Q: How does an antibody grip a surface where long, positively charged side chains lie among hydrophobic ones? That is the problem at this mostly helical site on an HTH arsR-type domain-containing protein from the Patescibacteria group.

The target sequence is: MLMLKRCGVKIVDFMMTMGKFDRKDVESILDVSPATAKRLIQSLIKTRLIKQERMGSKDIFYMLNI

The starting Fv is: VH: QVQLQESGAELMKPGASVKLSCKTSGYTFTDYFIEWLKQRPGHGLEWVGEIDPEDGYTKYNEKFKGRATFTADTSSNMAYMQLSSLTTEDSAIYYCARMGLIEEDGLDYWGQGTSVTVSS VL: DIVMTQSPSSLSVSAGEKVTLSCKSSQSLFNSILFENFLAWYQQKPGQAPKLLIYGASTRASGVPDRFTGSGSGTDFTLTISSVQAEDLAVYYCQNVYFDPLTFGAGTKLELK

A: It has to accommodate both charge and shape. All structures and binding effects here come from computational prediction, not laboratory measurement. Numbering is sequential along each chain, and antibody residues are marked VH or VL.

Q: VL F38, in CDR-L1, rests against target M3 and T36. Should I expect VL F38L to leave binding intact, or change it?

A: Change it, for the worse, according to the prediction. Leucine finds no stable contact, and VL L34 loses target L30. New polar contacts from VH to target R23 and K38 apparently cannot make up for the lost packing. The starting design remains the parent.

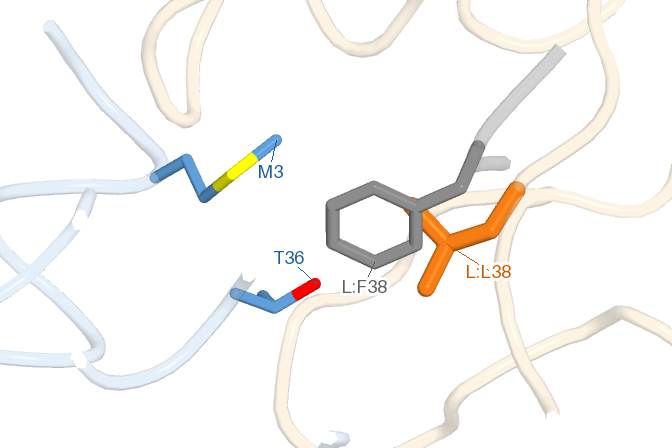
VL F38L is shown with the old side chain gray, the new one orange, and target M3 and T36 blue. Only one of the repeated predictions is pictured each time, with dashes for its possible hydrogen bonds; the text counts only contacts that most of the models share.

Q: VL F35 lies against target R6. Is VL F35Y predicted to be favourable or unfavourable for binding?

A: Neither; it looks neutral. Tyrosine keeps that contact, and its hydroxyl seems to add little. The mutation is not kept.

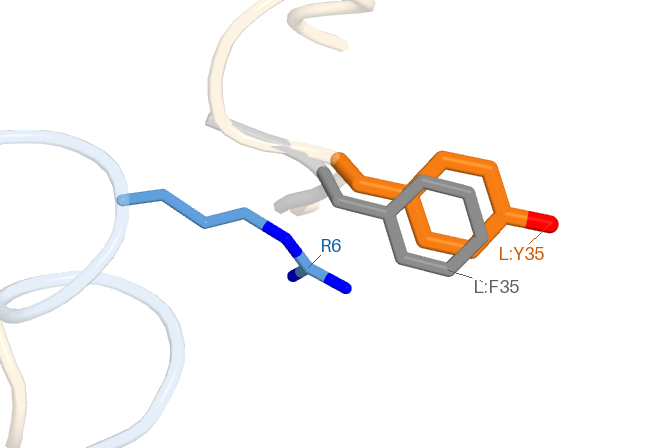
VL F35Y is shown beside target R6.

Q: VL N31 hydrogen-bonds to the backbone of target L30 and D31, while VL I33 touches target K10 and L30. Is predicted binding better after VL N31W with VL I33L, or not?

A: Not. It's far worse, and the parent stays. Neither new residue can be placed reliably. Tryptophan may be too bulky where a small amide meets the backbone, but this variant cannot separate the two mutations.

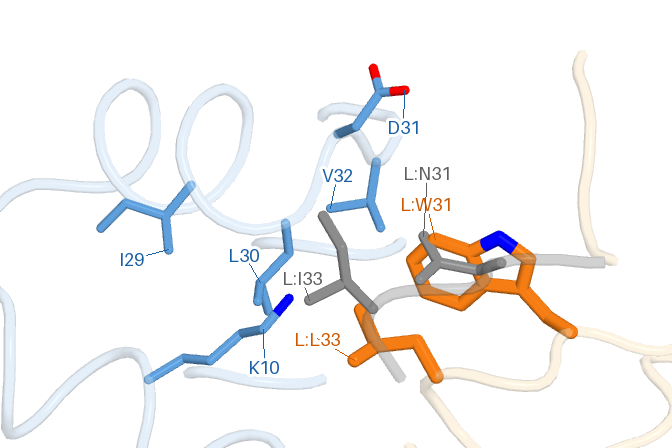
VL N31W and VL I33L are shown with target K10, I29, L30, D31 and V32.

Q: VH E54 forms a salt bridge with target K38 and a hydrogen bond with target Q52. VH I102 contacts target M3 and L40, and its backbone bonds to target S43. Should I expect VH E54R with VH I102L to change binding?

A: Yes, for the worse in the model, so both are dropped. The resulting pose is uncertain. Arginine could be repelled by target K38, and leucine's different branching could also fit less well.

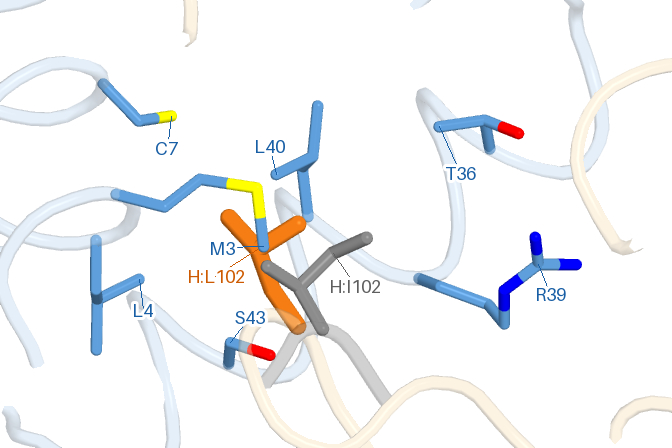
VH I102L is shown among target residues including M3, R39, L40 and S43.

Q: Back to VL N31 and its bonds to the backbone of target L30 and D31. Is VL N31D alone favourable or unfavourable?

A: Strongly unfavourable in the prediction, and it is discarded. No dependable pose emerges, so the reason is an inference. Aspartate is about the size of asparagine, but it cannot donate hydrogen bonds to backbone carbonyls, and it brings negative charge near target D31.

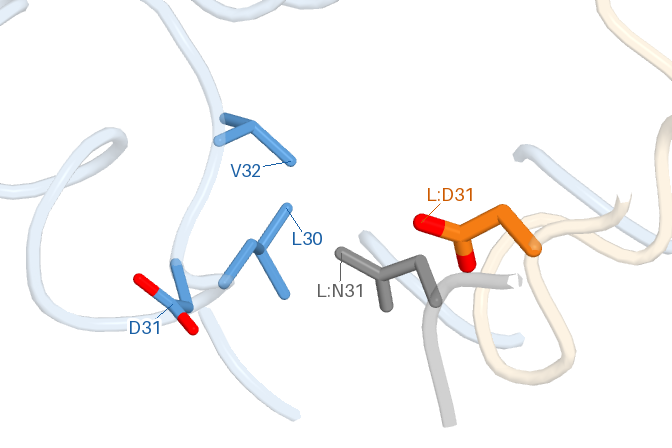
VL N31D is shown with target L30, D31 and V32.

Q: VH E103, in CDR-H3, nestles against the start of the target chain and hydrogen-bonds to its backbone from M1 through L4. Is binding better after VH E103G, or not?

A: Not. It's predicted to be worse, so glutamate stays. Glycine only grazes target M3, and VL F38 loses its contact with that residue. A carboxylate suits the exposed backbone NH groups at the start of a helix, and removing that cap probably explains the cost.

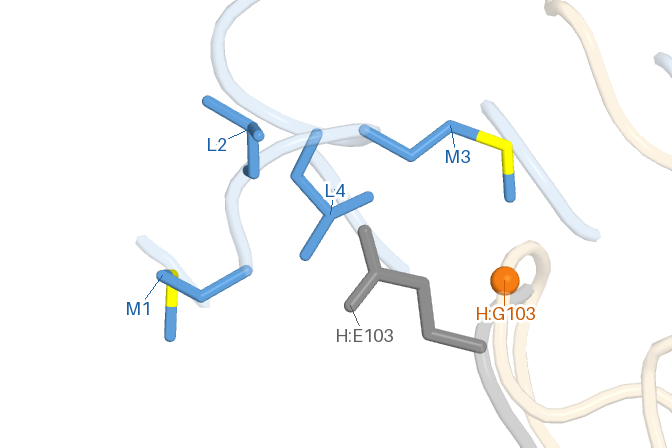
VH E103G is shown with target M1 through L4.

Q: VL L34 sits against target M3, C7 and L30, while VL V97 just brushes target T36 and R39. Should I expect VL L34I with VL V97S to leave binding intact?

A: Yes, predicted binding is about the same, and the parent is unchanged. Isoleucine keeps the same hydrophobic partners, and serine skims target T36. VH gains contacts with target R23, P34 and K38, while VL F38 loses target M3. The site seems to tolerate these shifts without profiting from them.

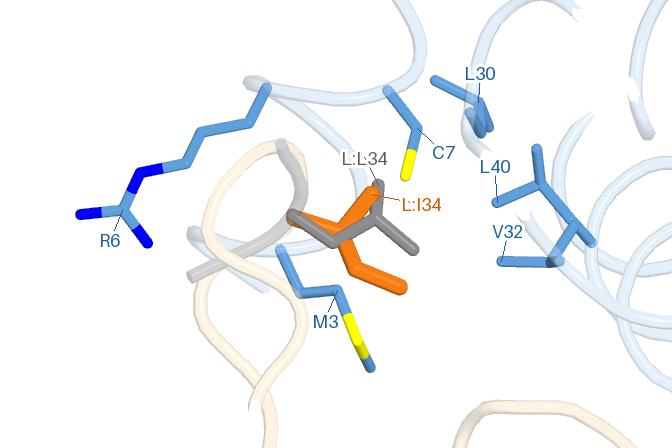
VL L34I is shown among target residues including M3, C7 and L30.

Q: VH Y32 scarcely reaches target K46, and VH E103 holds the backbone of target M1 through L4. Is VH Y32W with VH E103R favourable or unfavourable?

A: Unfavourable, as modelled, and neither is kept. Tryptophan only brushes target K38, and arginine target M1. Contacts elsewhere with target M3, C7 and S43 disappear, although VH T30 and VH F33 gain some. Losing the cap would fit the glycine result, but tryptophan may share the blame.

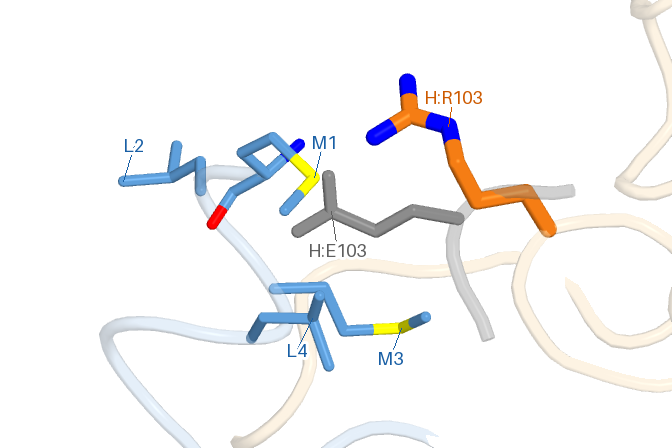
VH E103R is shown with target M1 through L4.

Q: VH M99, in CDR-H3, leans on target R39. Is binding better after VH M99F, or not?

A: Better, yes, in the prediction, and this variant becomes the parent. Phenylalanine has the same partner, so the contacts alone do not explain the gain. A flat, rigid ring plausibly supports arginine better than flexible methionine does, perhaps through cation–π attraction.

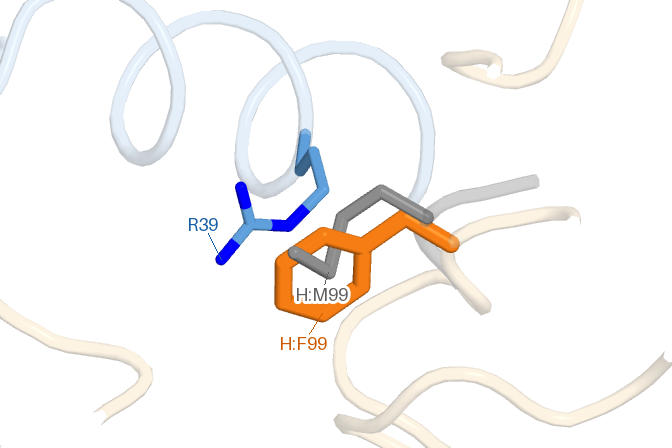
VH M99F is shown beside target R39.

Q: VH D31 lightly touches target Q42, and VL F35 lies against target R6. Should I expect VH D31N with VL F35E to leave binding intact, or change it?

A: Leave it intact, by the model's estimate, so the pair is not adopted. Asparagine settles against target Q42 with a hydrogen bond, and glutamate keeps the contact with target R6 while adding a salt bridge. Such polar bonds may only repay the cost of displacing water.

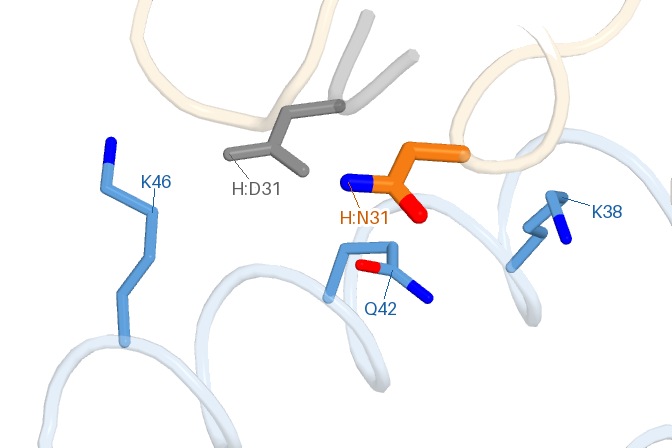
VH D31N is shown with target K38, Q42 and K46.

Q: VH D52, in CDR-H2, lies against target K38 in a salt bridge, and VL I33 contacts target K10 and L30. Is VH D52S with VL I33H favourable or unfavourable?

A: The prediction is unfavourable, and the parent stands. Serine has no lasting target contact, whereas histidine keeps both partners and adds a hydrogen bond to target K10. The missing salt bridge is the likelier cause, though neither mutation appears alone.

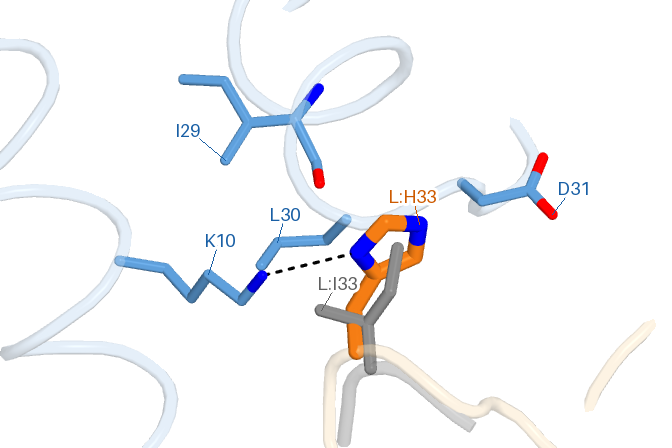
VL I33H is shown with target K10, I29, L30 and D31.

Q: VH D108, in CDR-H3, makes no consistent target contact, and VL F35 still rests on target R6. Is binding better after VH D108L with VL F35E, or not?

A: Better, yes, as computed, and both join VH M99F in the parent. Glutamate again lies along target R6 and forms a salt bridge, while leucine makes no stable contact. Since the earlier pair containing VL F35E looks neutral, the bridge cannot simply take the credit. VH D108L might influence the loop's shape, but the contacts do not show how it contributes.

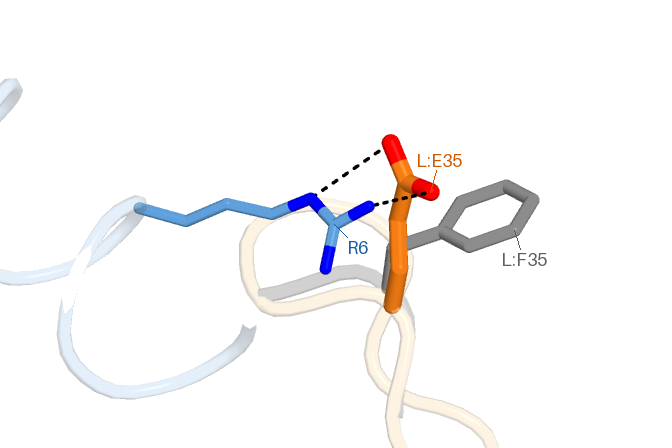
VL F35E is shown beside target R6.

Q: In this parent, VH D31 sits against target Q42. Should I expect VH D31N alone to change binding?

A: No, expect it to stay about the same, and aspartate is retained. Asparagine again adds a hydrogen bond to target Q42, which is probably worth little more than the bonds both amides can make with water.

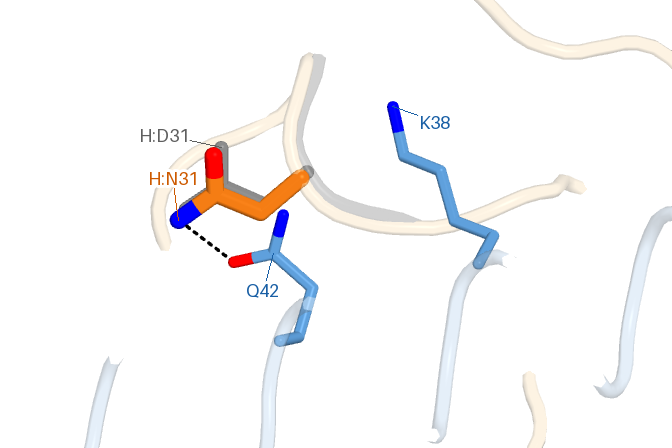
VH D31N is shown with target K38 and Q42.

Q: The backbone of VH T30 hydrogen-bonds to target K38, and VL E35 pairs with target R6. Is VH T30Y with VL E35D favourable or unfavourable?

A: Neither; it looks neutral in the model, and the parent is kept. Both interactions survive. The backbone bond presumably does not need threonine, and the shorter acid still reaches the arginine.

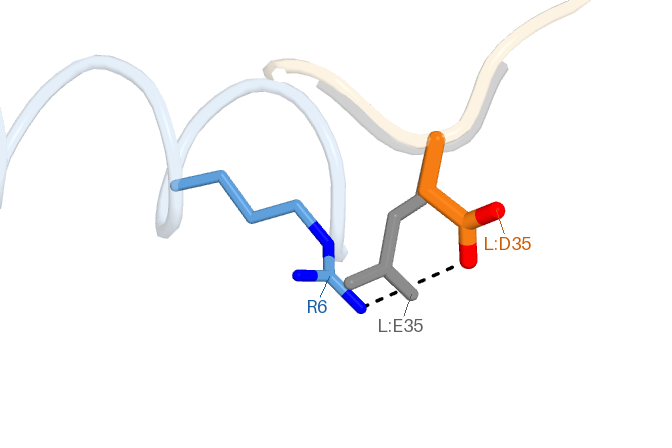
VL E35D is shown beside target R6.

Q: VL F38 contacts target M3 and T36, while VL F99, in CDR-L3, has no regular target partner. Is binding better after VL F38T with VL F99K, or not?

A: Better, yes, by prediction, and both are carried forward. Lysine lies against target D31 and V32 and forms a salt bridge with the aspartate. Threonine makes no steady contact, VL L34 loses target C7 and L30, and VL E36 loses target M3. Meanwhile, target R39 gains packing from VH Y32 and hydrogen bonds from the backbones of VH G100 and VH L101. These gains may outweigh a packing loss like that seen with VL F38L, but neither mutation is isolated.

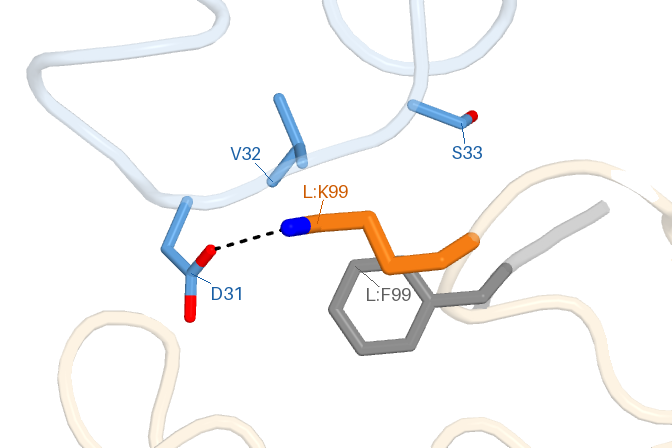
VL F99K is shown with target D31, V32 and S33.

Q: Which design comes out best overall?

A: The one carrying VH M99F, VH D108L, VL F35E, VL F38T and VL F99K. It is predicted to bind far better than the start, with a confidently modelled interface.

Its sequence is: VH: QVQLQESGAELMKPGASVKLSCKTSGYTFTDYFIEWLKQRPGHGLEWVGEIDPEDGYTKYNEKFKGRATFTADTSSNMAYMQLSSLTTEDSAIYYCARFGLIEEDGLLYWGQGTSVTVSS VL: DIVMTQSPSSLSVSAGEKVTLSCKSSQSLFNSILEENTLAWYQQKPGQAPKLLIYGASTRASGVPDRFTGSGSGTDFTLTISSVQAEDLAVYYCQNVYKDPLTFGAGTKLELK

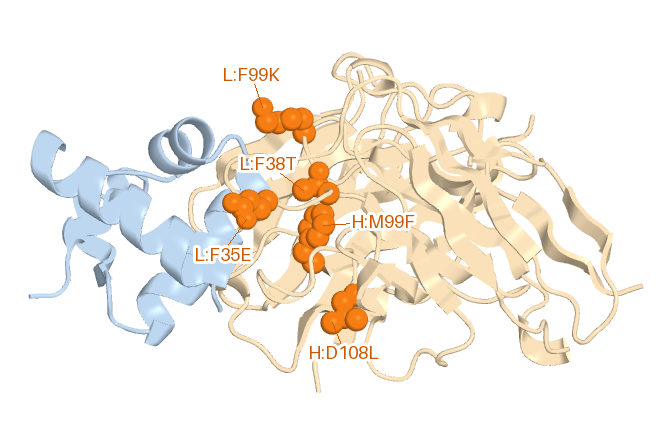
The whole final complex shows the target in pale blue and the binder in pale orange, with side chains that differ from the start as orange spheres.

Q: What does this target want from a binder?

A: The predictions favor acids facing its basic residues: VH D52, E54 and D55 around target R23 and K38, VH D105 at target R39, and either acid at VL 35 by target R6. They favor phenylalanine at VH 99 against target R39, the one gain traced to a single mutation. Around target L30 and D31, they favor the small hydrogen-bond donor VL N31, and lysine at VL 99, at least alongside VL T38. Hydrophobic side chains at VL 33, VL 34 and VH 102 cover target L30, M3 and L40.

They argue against an acid, and probably bulk, at VL 31, and against giving up the ring at VL 38 without compensation. Variants that replace VH D52 or E54 fare worse, though each has a second mutation. So do those replacing VH E103 in the starting design, although its cap is not among the final contacts. An extra hydrogen bond alone, like the one to target Q42, need not improve predicted binding.